# Reshaping a nanobody against a cobalt transporter

The target is a protein from Lachnospiraceae bacteria annotated as a cobalt transporter, possibly just one domain of it. The binding site is a helical surface that mixes charged and hydrophobic side chains.

Target sequence: MHLVHDENGNLIVHGDHNHEDHHDHTHHHEPKDENLAVLTYMLQHNEHHATELVQMAEKLEKEGFSDTAAEIREGVENFHKANAHLKKALEALNK

Starting nanobody: EVQLQASGGGLVQPGGSLRLSCAASGITVSSVWMSWYRQAPGKQREVVATIFPDGIAVYQDSVEGRFTISRDMAKNTVYLQMNSLKPEDTAVYFCNADDLNRGGLDYWGQGTQVTVSS

Residues are numbered sequentially along each chain, without an antibody numbering scheme. Every structure and outcome here comes from computation, and none from a laboratory assay. Each mutant is built from and compared with the current lead, the best design so far.

## Across the three CDR loops

The nanobody's W33, in CDR1, lies against target L43, E47, N83, A84 and K87 and hydrogen bonds to E47, while R102 in CDR3 has no steady contact. What happens to binding with W33Y and R102Q together?

Predicted binding drops sharply, and the mutant cannot be placed reliably on the target. Losing the broad tryptophan ring is the likelier cause, though this pair cannot separate the two substitutions.

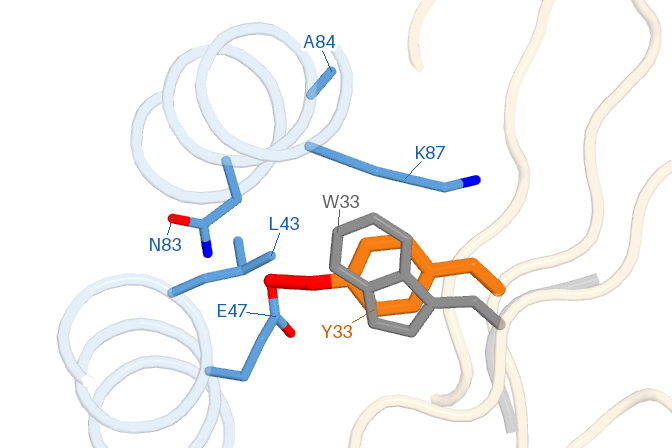
W33Y beside target L43, E47, N83, A84 and K87, with the old side chain gray, the new one orange and target residues blue. In every panel, a dashed line is a polar contact in that particular model; the text follows the consensus of the predictions, so the two can differ.

In CDR3, G103 only grazes target Q44. Does the G103H mutant gain or lose affinity?

Neither: predicted affinity is about the same. The histidine finds no lasting partner, so its extra bulk apparently contributes little.

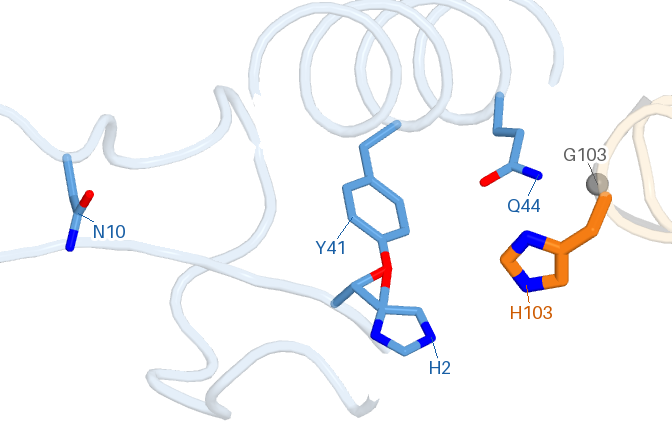
G103H with target Y41 and Q44.

D54, in CDR2, rests against the target's V54 and H80 and hydrogen bonds to H80. Does D54T increase binding, decrease it or leave it unchanged?

It is predicted to stay about level. Threonine keeps those contacts and adds target A50. The nanobody shifts, bringing I56 against target E77 but D98 near the like-charged E91, and breaking its Y37 hydrogen bond to E91 and its F52 contact with E47. The gains and losses may cancel.

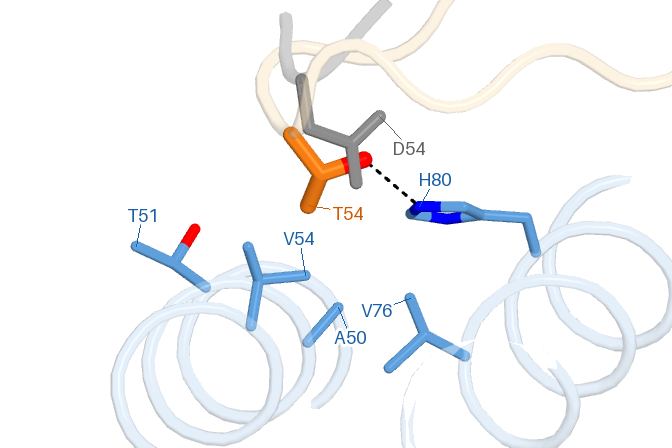
D54T with target A50, V54 and H80.

## CDR2 against the target's H80

The nanobody's F52 touches target E47 and H80, and its V58 touches H80 and K81. Would F52E with V58Y make a better binder?

Probably not; the prediction is far worse, with no dependable binding arrangement. Glutamate would replace an aromatic ring with a negative charge beside the acidic E47, but the bulky tyrosine could also be responsible.

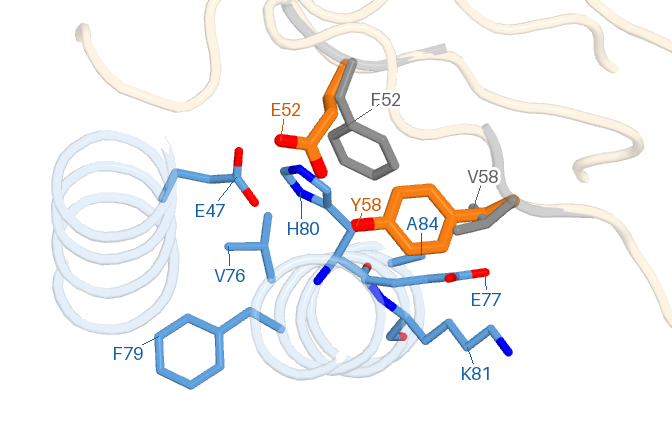
F52E and V58Y, overlaid on the earlier design's pose, with target E47, H80 and K81.

What happens if the same two residues flanking target H80 are changed by F52L and V58K?

Predicted binding falls steeply, and the docking is again uncertain. Leucine may not replace the flat ring, and lysine could be repelled by target K81. Neither substitution can be blamed alone.

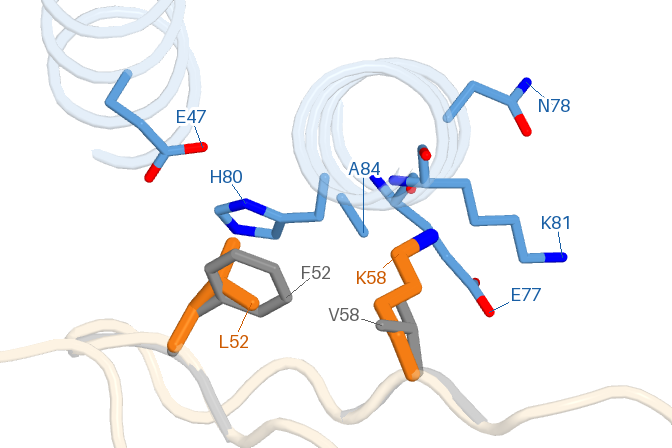
F52L and V58K, overlaid on the earlier design's pose, with target E47, H80 and K81.

## CDR1 and the surface around K87

W33S puts a small serine in place of the ring that reaches from target L43 and E47 across to K87. Does this mutant gain or lose affinity?

It is predicted to lose affinity, and no convincing complex forms in the model. This substitution comes alone, so it shows that the tryptophan matters, probably because it covers so much surface.

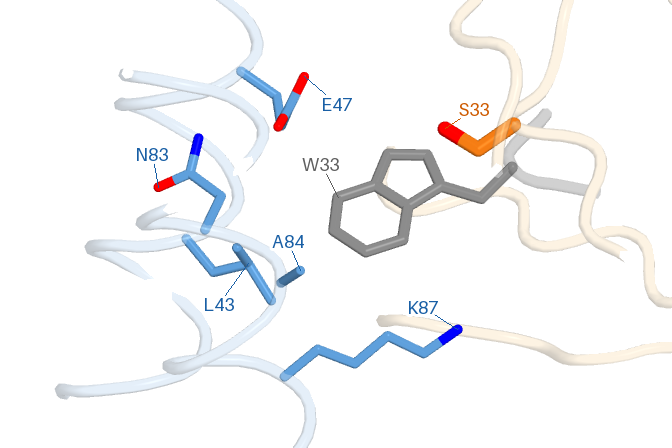
W33S with target L43, E47, N83, A84 and K87.

D106, in CDR3, forms a salt bridge with target K87 but also sits near the like-charged E91. Is binding higher, lower or unchanged with D106N?

It is essentially unchanged in the prediction. Asparagine hydrogen bonds to K87, and giving up the charge plausibly removes an attraction and a repulsion of similar size.

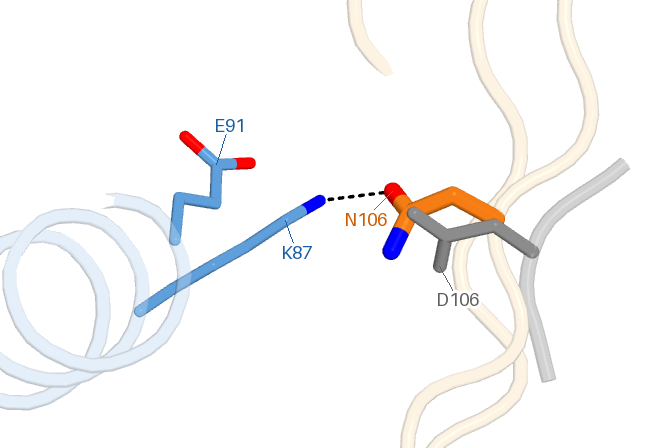
D106N with target K87 and E91.

W33M alters the nanobody's contact with the patch around target L43 and E47, while D54N alters its hydrogen bond partner for H80. Would the pair improve the binder?

Probably not; it is modelled as much worse, with no trustworthy pose. Methionine lacks tryptophan's flat face and its hydrogen bond donor. That fits the serine result, although D54N may contribute.

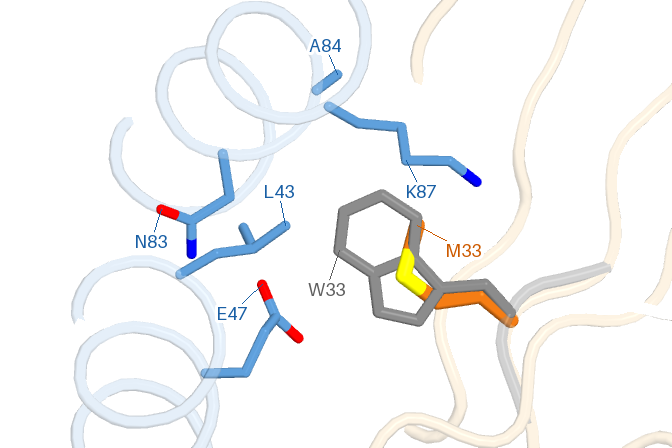
W33M, overlaid on the earlier design's pose, with target L43, E47, N83, A84 and K87.

## CDR3 along the helices

The nanobody's G103 still makes only glancing contact with target Q44. What does G103P do to binding?

Predicted binding increases, and this mutant becomes the current lead. Proline settles against target T40, and the nanobody's I56 picks up E77. Unlike histidine, proline finds a partner, and it may also stiffen the loop in a useful shape.

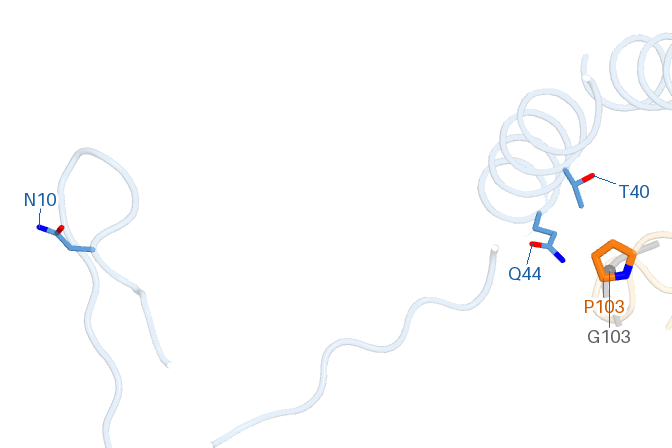
G103P with target T40 and Q44.

D98, also in CDR3, makes its own salt bridge to target K87. Does D98F gain or lose affinity?

It gains predicted affinity and joins P103 in the current lead. The ring lies against target L43 and K87, and the nanobody's framework residue Y37 gains a hydrogen bond to K87. Lysine has a long hydrocarbon stem, and covering it may be worth more than a second acidic partner alongside D106.

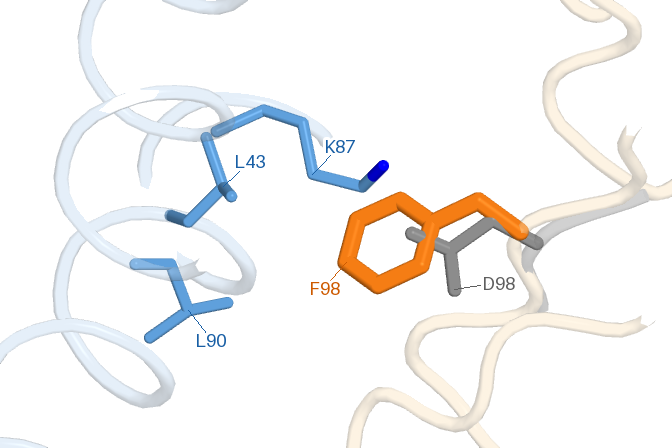
D98F with target L43, K87 and L90.

## The tip of CDR2

The nanobody's D54 still touches the target's V54 and hydrogen bonds to H80. Does lengthening it with D54E raise binding, lower it or leave it alone?

It lowers predicted binding. Glutamate keeps the bond to H80 but loses the contact with target V54, suggesting that the longer side chain fits poorly in this pose.

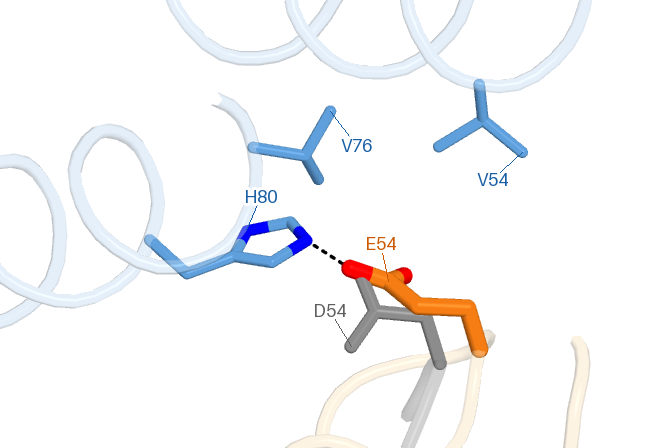
D54E with target V54, V76 and H80.

Next door, the nanobody's P53 has no consistent contact with the target. Would P53F make the binder better?

Probably not; the model rates it worse. Phenylalanine meets target E47 and forms a backbone hydrogen bond with it, while I56 loses target E77. The contacts do not clearly explain the decline, though removing proline may loosen the loop.

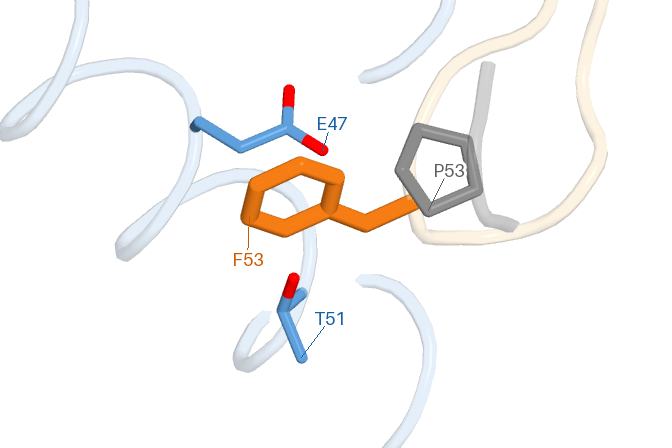
P53F with target E47 and T51.

D54L puts a purely hydrophobic side chain where aspartate meets the target's V54 and H80. What happens to binding?

It is predicted to fall sharply, leaving the nanobody without a well-defined position. Leucine cannot hydrogen bond to H80 as aspartate, threonine and glutamate do, so a polar group seems necessary here.

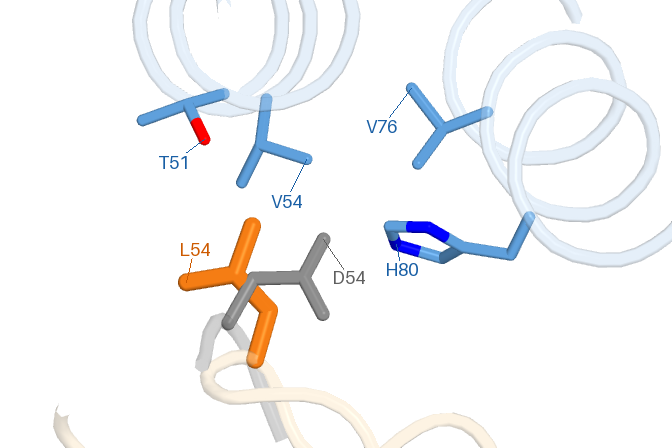
D54L with target T51, V54 and H80.

P53F and D54E can also be combined, replacing both the proline that has no steady contact and the aspartate beside target V54 and H80. Does the double mutant gain or lose affinity?

It makes a large predicted gain and becomes the current lead, although each substitution was harmful alone. The pose shifts, with F53 against target E47. The nanobody's E54 now touches target A50, T51 and V54 and hydrogen bonds to H80 and to both the side chain and backbone of T51.

There are costs: E54 sits near the like-charged E47, W33 leaves target K87, and F98 leaves L43. The framework's V47, however, gains contact with target K88. The likely explanation is that F53 reseats the loop so that glutamate's extra length reaches new partners.

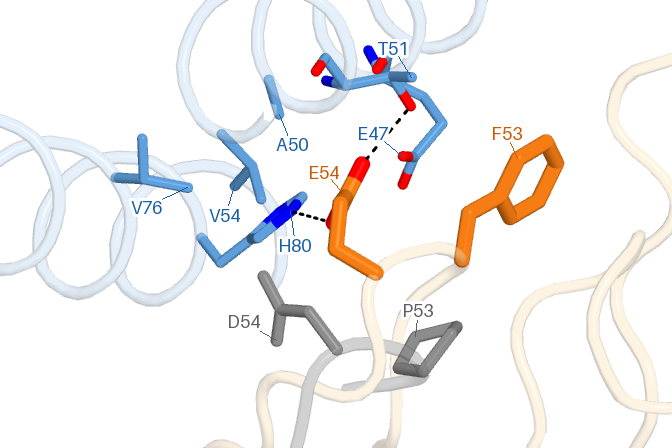
P53F and D54E with target E47, A50, T51, V54 and H80.

## Side-chain shape in CDR2 and CDR3

The nanobody's I56 nestles against target V76 and H80. Is binding increased, decreased or unchanged by I56L?

Decreased, according to the model. Leucine touches the same residues, so the contacts offer no explanation. Isoleucine's branching near the backbone may simply fit better.

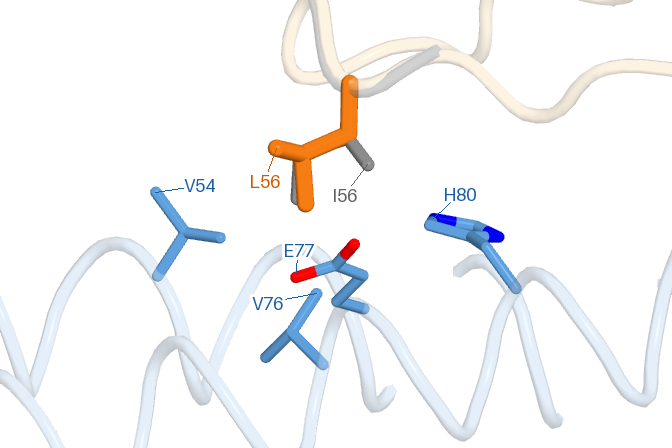
I56L with target V76 and H80.

In the current lead, F52 rests against target H80. Would F52V be an improvement?

Probably not; predicted binding is far weaker, and the model cannot settle on a complex. Valine is probably too short to replace the ring against the histidine. This single substitution also suggests that losing F52 contributed to both earlier double-mutant results at this position.

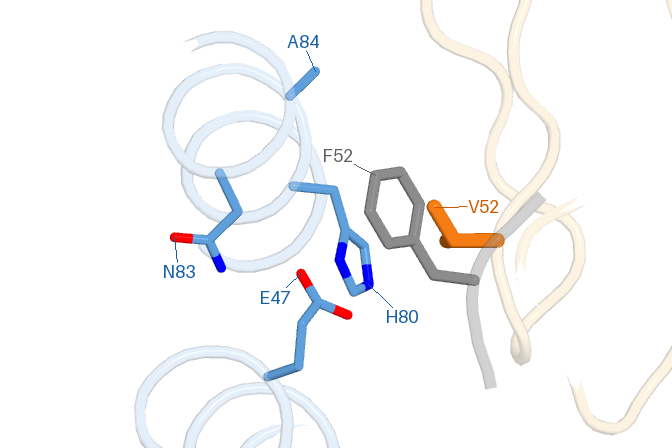
F52V with target E47, H80, N83 and A84.

The nanobody's F98 now lies against target K87 and L90. What happens to binding with F98L?

Predicted binding decreases greatly. Leucine touches both residues, W33 regains target K87, and the nanobody's G104 adds a backbone hydrogen bond to target N94, but the D106 salt bridge to K87 disappears. Hydrophobicity alone seems insufficient, and the ring may help hold the lysine in place.

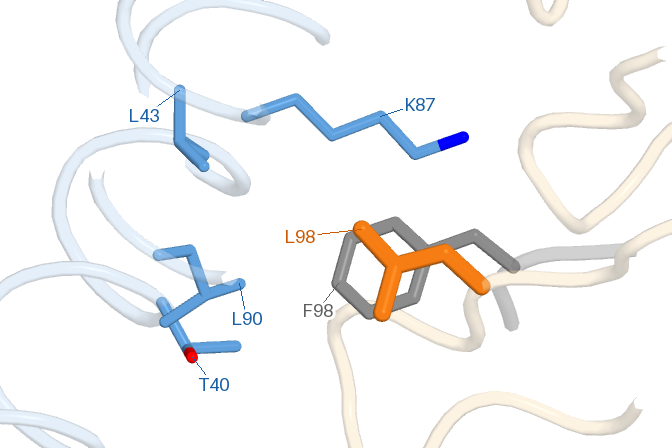
F98L with target L43, K87 and L90.

The nanobody's F53 leans on target E47. Does the F53H mutant gain or lose affinity?

It loses a great deal in the prediction. Histidine only brushes E47, and the neighboring E54 loses target A50 and both hydrogen bonds to T51. W33 picks up target A84 and K87 and F98 regains L43, evidently without compensating. This supports the idea that phenylalanine positions the glutamate.

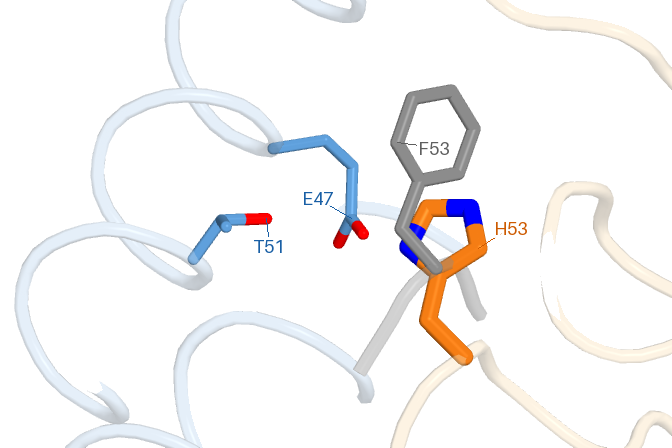
F53H with target E47 and T51.

## What this target wants

The best design carries P53F, D54E, D98F and G103P. It has a confidently modelled interface and is predicted to bind far better than the starting nanobody.

Final nanobody: EVQLQASGGGLVQPGGSLRLSCAASGITVSSVWMSWYRQAPGKQREVVATIFFEGIAVYQDSVEGRFTISRDMAKNTVYLQMNSLKPEDTAVYFCNAFDLNRPGLDYWGQGTQVTVSS

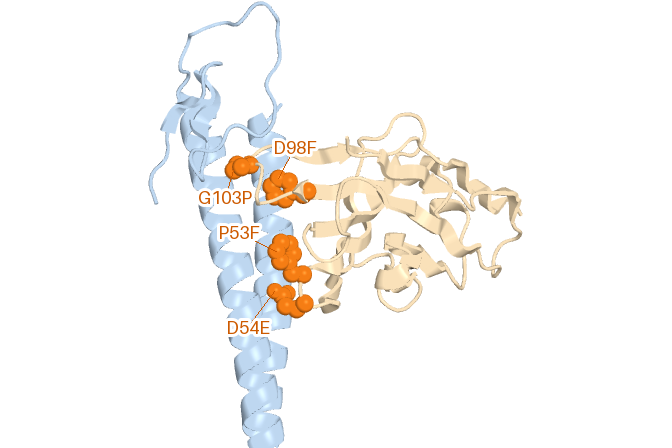
The final complex, with the target pale blue, the nanobody pale orange and side chains that differ from the start as orange spheres.

The predictions favor large aromatic side chains at the core: W33 over target L43, E47 and N83, F52 against H80, and F98 against K87 and L90. At the tip of CDR2 they favor F53 and E54 as a pair, with the ring on target E47 and the glutamate hydrogen bonding to T51 and H80.

Around that core, isoleucine is preferred to leucine at nanobody position 56, beside target V76, and proline suits position 103, beside T40. Position 106 accepted either aspartate or asparagine as a partner for target K87 in the starting design. The nanobody's Y37, V47, V58 and L100 also touch the target, but none was varied alone.

The predictions argue against shrinking the aromatic residues, putting leucine where target H80 needs a hydrogen bond partner, or installing either half of the F53–E54 pair without the other.